Engineer: The target is a HAD domain-containing protein from Xanthocytophaga: MINKPENTSVRPWHILLDIDGVFITTPIWKPDMLHEDGYSDFCQDCVQNFNELVQQIDARIIVTSSRRYTKTKEELALIFQNRGIFTPIGALLPIYENVNNRKEELTLFILQNMYEKYLIIDDDLSLHELEPAIKQNCIITTYSKGFNKEALVAAQLLISG

The starting nanobody, numbered sequentially like the target, is: QVQLQESGGGLVQAGGSLRLSCAASGRTLGTYYRGWFRQAPGKEREFVAAVKTHSGNEYYADSVKGRFTISRDNAKNTVFLQMNSLKPEDTAVYYCAGRDYGLRSSSLDESFYWGKGTQVTVSS

Computed backbone of the complex, before any changes:
């Protein structure tokens, strides 16, 4: 089988998307608020901002959250849908052996996949150490604020440039 | 099945310093935050400090900000709490904690893996 790109007609935006510090802003020392499906609830303002962003582009989610260690792509899709996120999940970030920081995980994944259009949304401070070519595609959130209006504006500027 | 073991507690005079260590063993995949809580006699367990295991993001309770520093050695699965300028009010059992983001989020006890605790006593 010949290895070829996912799509040769229109290239979607790939959004490498964390959950904690993006949609979940509950202080880390407190239990999560639960949605009626039994899983952690999302900040609805953050969800609204994310949906506003993805209305502007053809997007696929790549889930980078450590919650991917215990949930399948299909389970995460249902969790997102129950909270009003219907953007398709195209992949989960691989679990790389002997890699224990987000910067290295993202670097490996981006180099392996060579996406034309991508955006990283994450609160992880190691992203400040990414190579400039990757770092320019990052929206680094503040944990307590998540994907707020300021983050949305930054992401909108990134996708227009 | 994460097991946490604290060390470094003891008796210290006010103004002094102590360094606590917490080593983790067992299955640590999925533990995103490591940190410290403390419990004084007759009081509820309270948050002290935490670090995000992948990024090093640090979080502190207001009562310890500027005096305590959390750090980690990921190669040894160990988290440290450097406690400076200790006050009698810091006297407590200090518990190492690890947070799993699973579906166990409705109570504090079920949201964390806990160590057995180490006593810190600050004399005036």
């Amino acid at each position: 089988m010949i290895n070829k790109p996912e799509n040769t007609s229109v290239r979607p935006w790939h959004i490498l998307l964390d959950i904690d510090g993006v949609f979940i802003t509950t202080p880390i020392w407190k239990p999560d608020m639960l949605h009626e499906d039994g899983y952690s609830d999302f900040c609805q303002d953050c969800v609204q901002n994310f949906n506003e962003l993805v209305q502007q582009i053809d997007a696929r989610i790549i889930v980078t959250s450590s919650r991917r260690y215990t949930k399948t792509k299909e389970e995460l899709a249902l969790i997102f849908q129950n909270r009003g996120i219907f953007t398709p999940i195209g992949a989960l970030l691989p679990i790389y052996e002997n890699v224990n920081n987000r910067k290295e995980e993202l670097t490996l994944f981006i180099l392996q996949n060579m996406y034309e259009k991508y955006l990283i949304i994450d609160d992880d401070l190691s992203l400040h150490e990414l190579e400039p070519a990757i770092k320019q595609n990052c929206i680094i959130t503040t944990y307590s604020k998540g994907f707020n209006k300021e983050a949305l504006v930054a992401a909108q500027l990134l996708i227009s440039g | 099945q994460v097991q946490l073991q604290e060390s470094g507690g003891g008796l210290v005079q006010a103004g002094g310093s102590l360094r606590l260590s917490c080593a983790a063993s067992g299955r640590t995949l999925g533990t995103y935050y490591r940190g410290w809580f403390r419990q004084a006699p007759g009081k509820e367990r309270e948050f002290v400090a935490a670090v995000k295991t992948h990024s090093g993001n640090e979080y502190y309770a207001d009562s310890v900000k500027g005096r305590f520093t959390i750090s980690r050695d990921n190669a040894k699965n160990t988290v440290f709490l450097q406690m400076n300028s200790l006050k009698p009010e810091d006297t407590a059992v200090y518990y190492c904690a690890g947070r799993d983001y699973g579906l166990r989020s409705s109570s504090l006890d079920e949201s964390f893996y806990w160590g057995k605790g180490t006593q810190v006593t600050v004399s005036s």

Where does it sit?

Analyst: Structures and outcomes here are all computed, with nothing measured in a lab. The binder's Y33, Y59, F37, F47 and F112 gather around the target's I28 and W29 loop, which binder R99 also grips. CDR2 meets the target's acidic D18, D123 and D124, while CDR1 lies against target S66 and Y69. Each candidate is compared with the template, the best design so far.

Engineer: Do Y32G and Y33R, in CDR1, leave affinity intact?

Analyst: No, predicted affinity drops sharply. The tyrosines pack against target S66 and I28, and the candidate has no reliable placement. Losing both rings probably removes important packing.

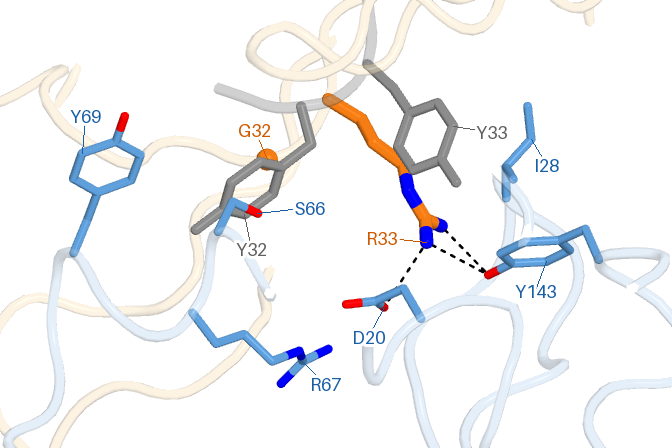
Y33R and Y32G near target I28 and S66, with old side chains gray, new ones orange and target residues blue. In every panel, a dashed line is a polar contact in that particular model; the text counts only contacts that most of the models share.

Engineer: Is K52H with N57K and S105Y an improvement or a regression?

Analyst: A large predicted regression, with no convincing pose. In the template, K52 forms salt bridges with target D18 and D123, N57 hydrogen-bonds to the backbone of target D123 and L125, and S105 only grazes the surface. Histidine, shorter and mostly neutral, would probably replace that lysine poorly, though the changes aren't separated.

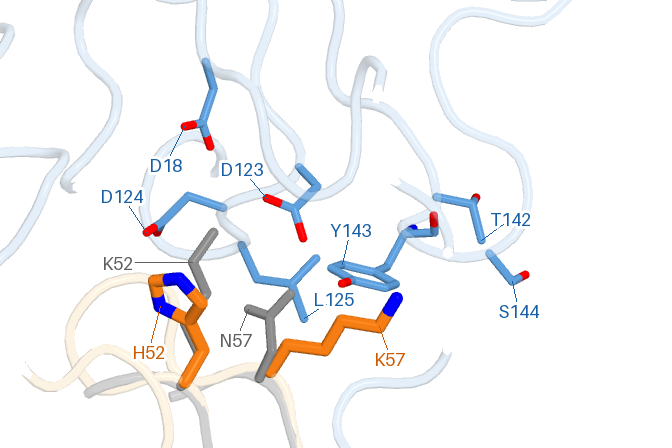
N57K and K52H, laid onto the earlier pose, near target D18, D123 and L125.

Engineer: What are Y32F, S105R and F112H likely to do to binding?

Analyst: Likely diminish it. F32 shifts from target S66 to D20, R105 puts a positive charge near target R67, and H112 largely gives up the packing on target W29. Repulsion and lost aromatic contact are both plausible costs.

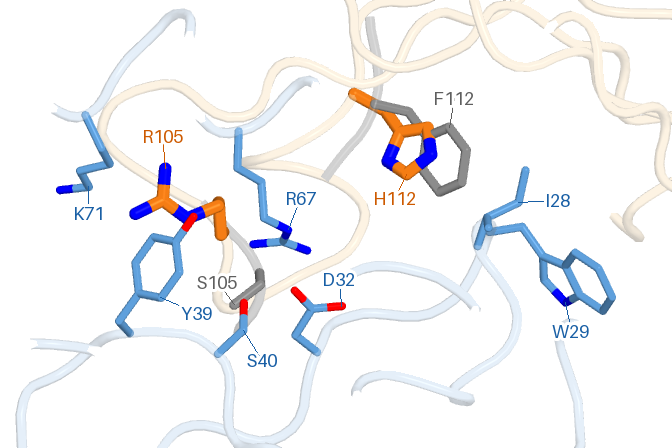
S105R and F112H near target W29 and R67.

Engineer: With Y32M and Y33R, would the complex be more or less stable?

Analyst: Less stable, by prediction, and the pose is uncertain. Methionine keeps some hydrophobic bulk where tyrosine meets target S66, but a charged arginine again replaces the ring on target I28. That shared change is suspect, though never tested alone.

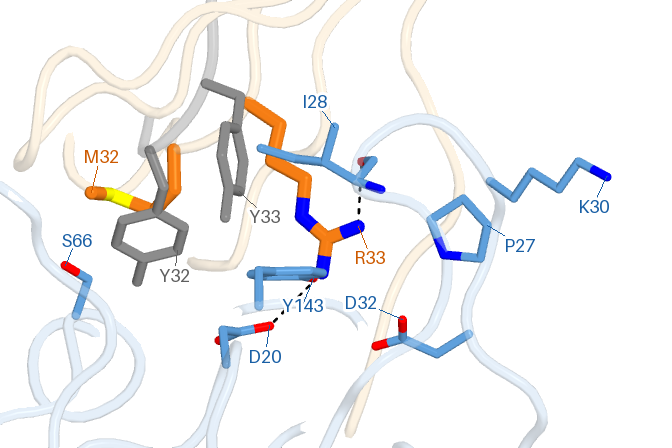
Y33R and Y32M near target I28 and S66.

Engineer: Does affinity survive G30L, H54R and R104Q?

Analyst: Predicted affinity actually increases, making this the template. L30 packs on target Y69 and T70, where glycine offers almost nothing. R54 trades histidine's contacts with target N100 and N101 for packing and a hydrogen bond with Y69. Q104 rests on target Y39 and hydrogen-bonds to S40, whereas arginine has no lasting partner. Any of the three could contribute.

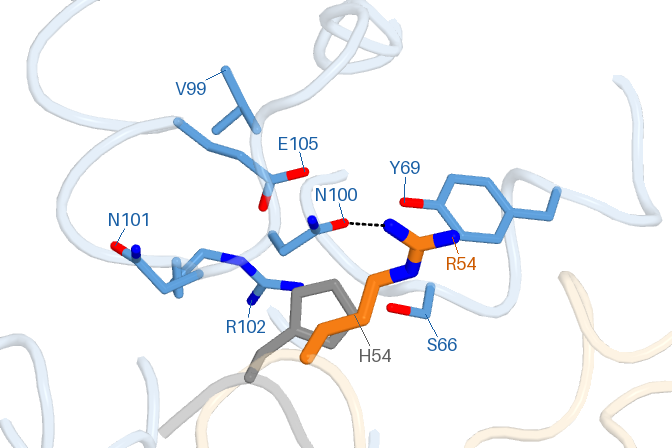
H54R near target Y69, N100 and N101.

Engineer: Is R99L with F112W, in CDR3, a step forward or back?

Analyst: A predicted step back. R99 hydrogen-bonds to the backbone of target I28 and K30 and forms a salt bridge with D32; leucine can do neither. Tryptophan, although larger, only brushes target W29, which phenylalanine packs against.

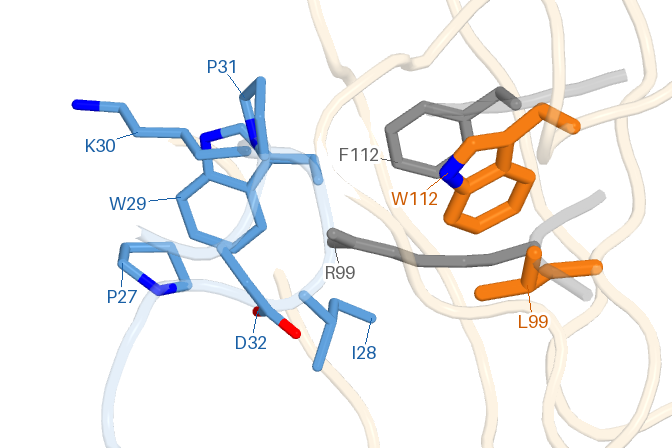
R99L and F112W near target I28, W29, K30 and D32.

Engineer: What should Y32F and L103R do to binding?

Analyst: Likely enhance it, so both enter the template. Y32 by now only skims target D20 and R67, while F32 packs on S66 and Y69. Dropping the hydroxyl may let the ring settle there, although Y32F also appears in an earlier losing candidate. Neither residue at binder position 103 holds a contact, so its role is unexplained.

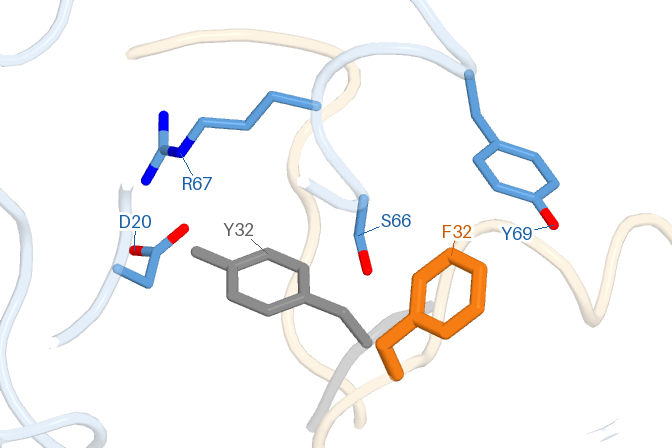
Y32F near target D20, S66, R67 and Y69.

Engineer: Would Y33F and S106G make the complex more or less stable?

Analyst: Less stable in the prediction. F33 keeps target I28 and adds W29, and binder position 106 stays peripheral. However, binder F32 leaves target S66 and Y69, and binder K52 loses a salt bridge to target D124. Those indirect losses may outweigh the added packing.

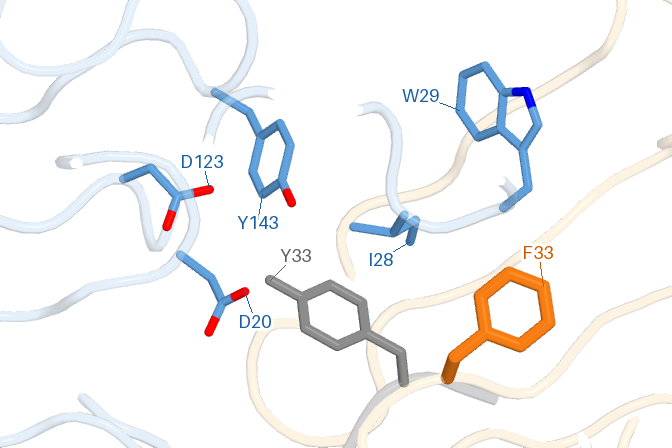
Y33F near target I28 and W29.

Engineer: Do R54I and R99Y preserve affinity?

Analyst: No, predicted affinity falls steeply, and no dependable pose emerges. In this template, R54 hydrogen-bonds to target Y69, packs on N100 and pairs with E105, while R99 holds the target loop and D32. Neither replacement can form a salt bridge.

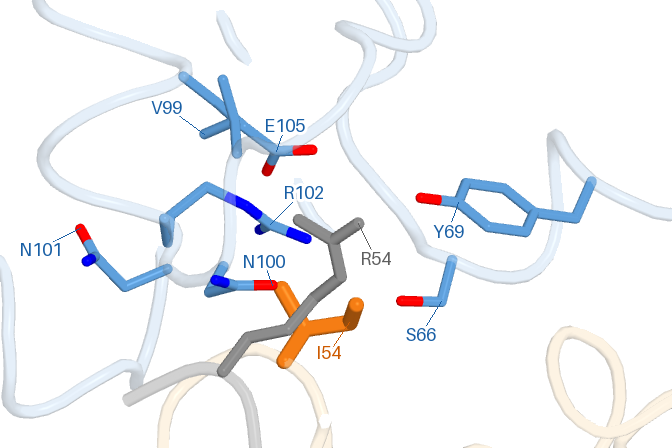
R54I near target Y69, N100 and E105.

Engineer: Is R54V with Y59W an improvement or a regression?

Analyst: Neither; it is predicted to perform on par, and the template stays. V54 gives up arginine's polar bonds but packs on target N101 and R102. W59 extends from target I28 to W29 and Y143, perhaps compensating. So R54 looks replaceable, which casts suspicion on R99Y in the previous candidate.

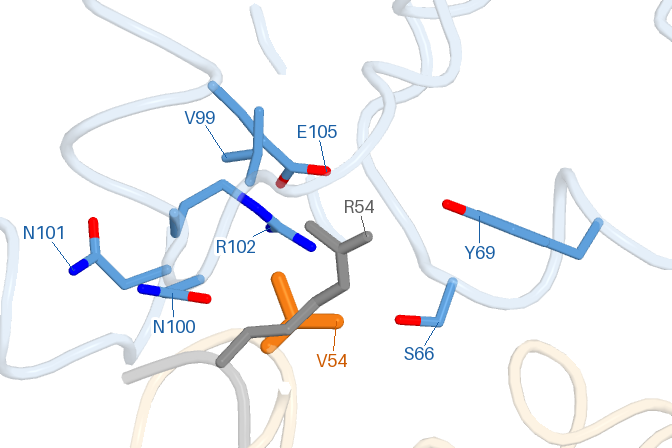
R54V near target N101, R102 and E105.

Engineer: What are N57F, R99Y and G102N likely to do?

Analyst: Likely diminish binding greatly, with no trustworthy pose. Phenylalanine cannot make N57's hydrogen bond to the target's L125 backbone, tyrosine removes R99's charge, and asparagine adds bulk beside target T70. All three candidates lacking a positive residue at binder position 99 fare worse, though each carries other changes.

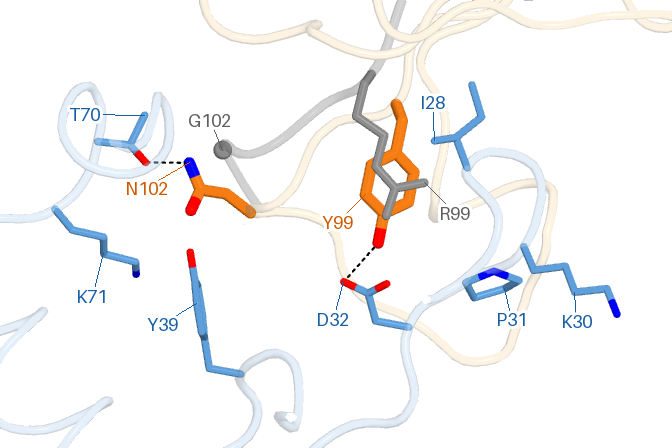
R99Y and G102N near target I28, K30, D32 and T70.

Engineer: Would L30M and G102T give a more or less stable complex?

Analyst: About equally stable, as modelled, so neither is kept. M30 covers target Y69 like leucine and also reaches T70, which T102 now packs against too. More contact at this edge brings no evident benefit.

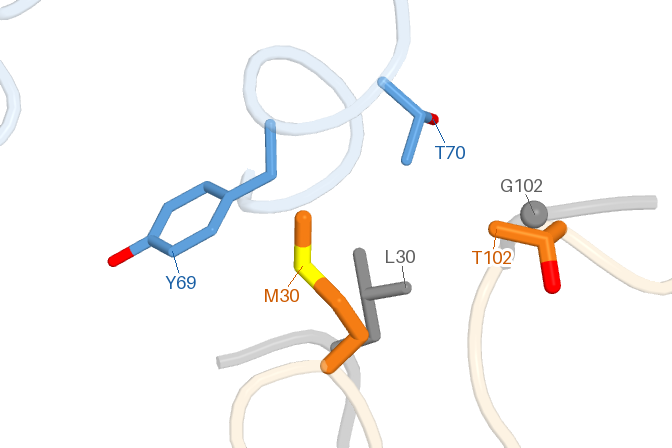
L30M and G102T near target Y69 and T70.

Engineer: Do N57S, S105H and S107A leave affinity intact?

Analyst: No, predicted affinity drops. Serine loses asparagine's hydrogen bond and packing at target L125, probably because it is too short, and binder K52 loses target D124. The two CDR3 positions remain marginal near target P31, so N57S is the likeliest cause.

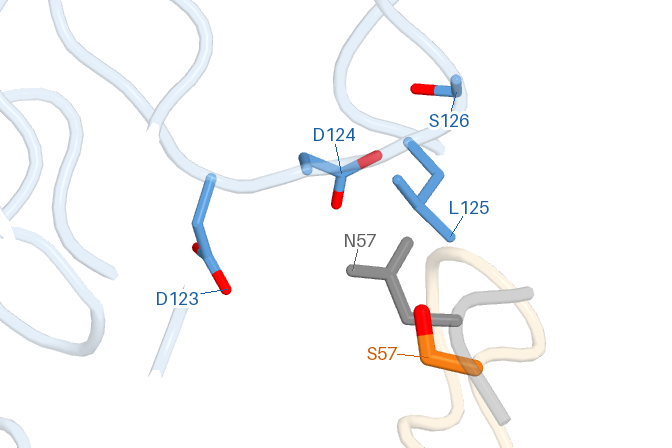
N57S near target D124 and L125.

Engineer: Is Q104F with L108H better or worse than the template?

Analyst: Worse, by prediction. Q104 packs on target Y39 and hydrogen-bonds to S40, while F104 finds no stable contact. This spot seems to suit a neutral polar side chain. Binder position 108 has only glancing contacts either way.

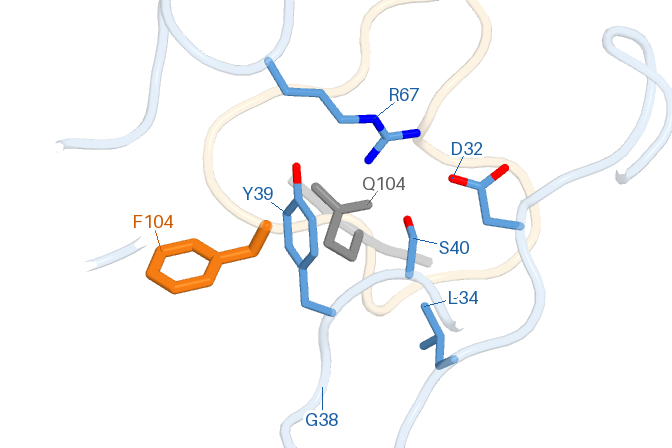
Q104F near target Y39 and S40.

Engineer: What would R99K and S107D do to binding?

Analyst: Likely nothing, and the template stands. Lysine reproduces arginine's bonds to the target's I28 and K30 backbone and to D32, suggesting that a long, positive donor is what matters. D107, like serine, just grazes target P31. Binder Q104 loses its bond to target S40 without an apparent net cost.

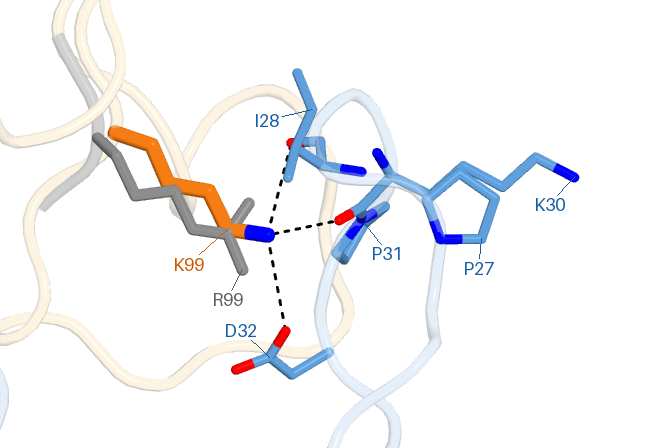
R99K near target I28, K30 and D32.

Engineer: With S55G and S106T, is the complex more or less stable?

Analyst: More stable in the prediction, and both join the template. T106, with its extra methyl, packs on target L34, which serine scarcely reaches. G55 gives up packing on target D124, but the binder's G56 backbone now hydrogen-bonds to that residue, and binder N57 gains a bond to target D123. Glycine may let CDR2 bend closer, though the credit can't be divided.

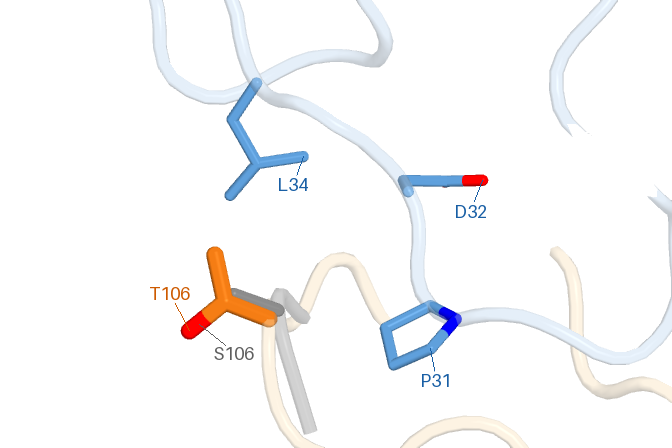
S106T near target P31, D32 and L34.

Engineer: Does affinity hold with Y33A and E58T?

Analyst: No, predicted affinity drops. Alanine hardly reaches target I28, while binder position 58 has no steady partner before or after. Binder F32 moves from target S66 to I28, perhaps filling the gap, and binder K52 loses target D124.

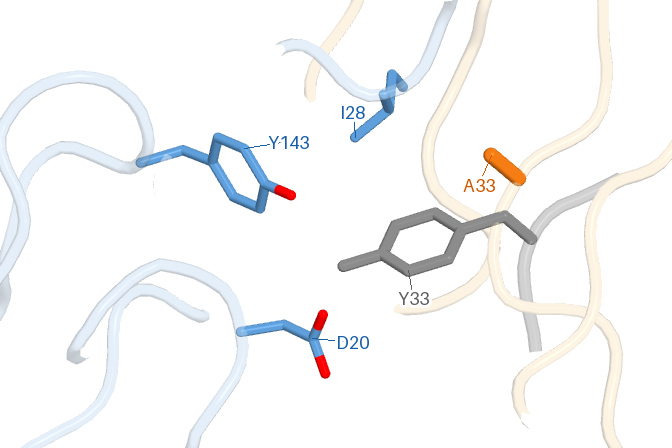
Y33A near target D20, I28 and Y143.

Engineer: Which design comes out best?

Analyst: The one carrying G30L, Y32F, H54R, S55G, L103R, R104Q and S106T. Its predicted binding is far better than the start's, with a confidently modelled interface: QVQLQESGGGLVQAGGSLRLSCAASGRTLLTFYRGWFRQAPGKEREFVAAVKTRGGNEYYADSVKGRFTISRDNAKNTVFLQMNSLKPEDTAVYYCAGRDYGRQSTSLDESFYWGKGTQVTVSS

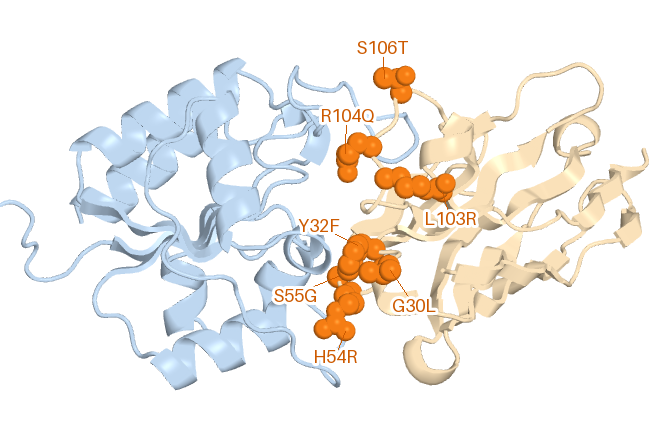
The final complex, with the target pale blue, the binder pale orange and side chains differing from the start as orange spheres.

Engineer: What does this target want from a binder?

Analyst: The predictions favor aromatic cover for target I28 and W29, from binder Y33, F37, F47, Y59 and F112, with arginine or lysine at 99 holding that loop's backbone and target D32. Target D123, D124 and L125 suit binder K52 and N57, with glycine at 55 allowing a possibly closer fit. Binder F32 packs on target S66 and Y69, Q104 meets target Y39 and S40, and T106 reaches target L34. Binder positions 30 and 54 appear more forgiving.

Always judging from combined changes, the predictions argue against losing the charge at 52 or 99, replacing Y33, N57, Q104 or F112, and placing a positive charge beside target R67.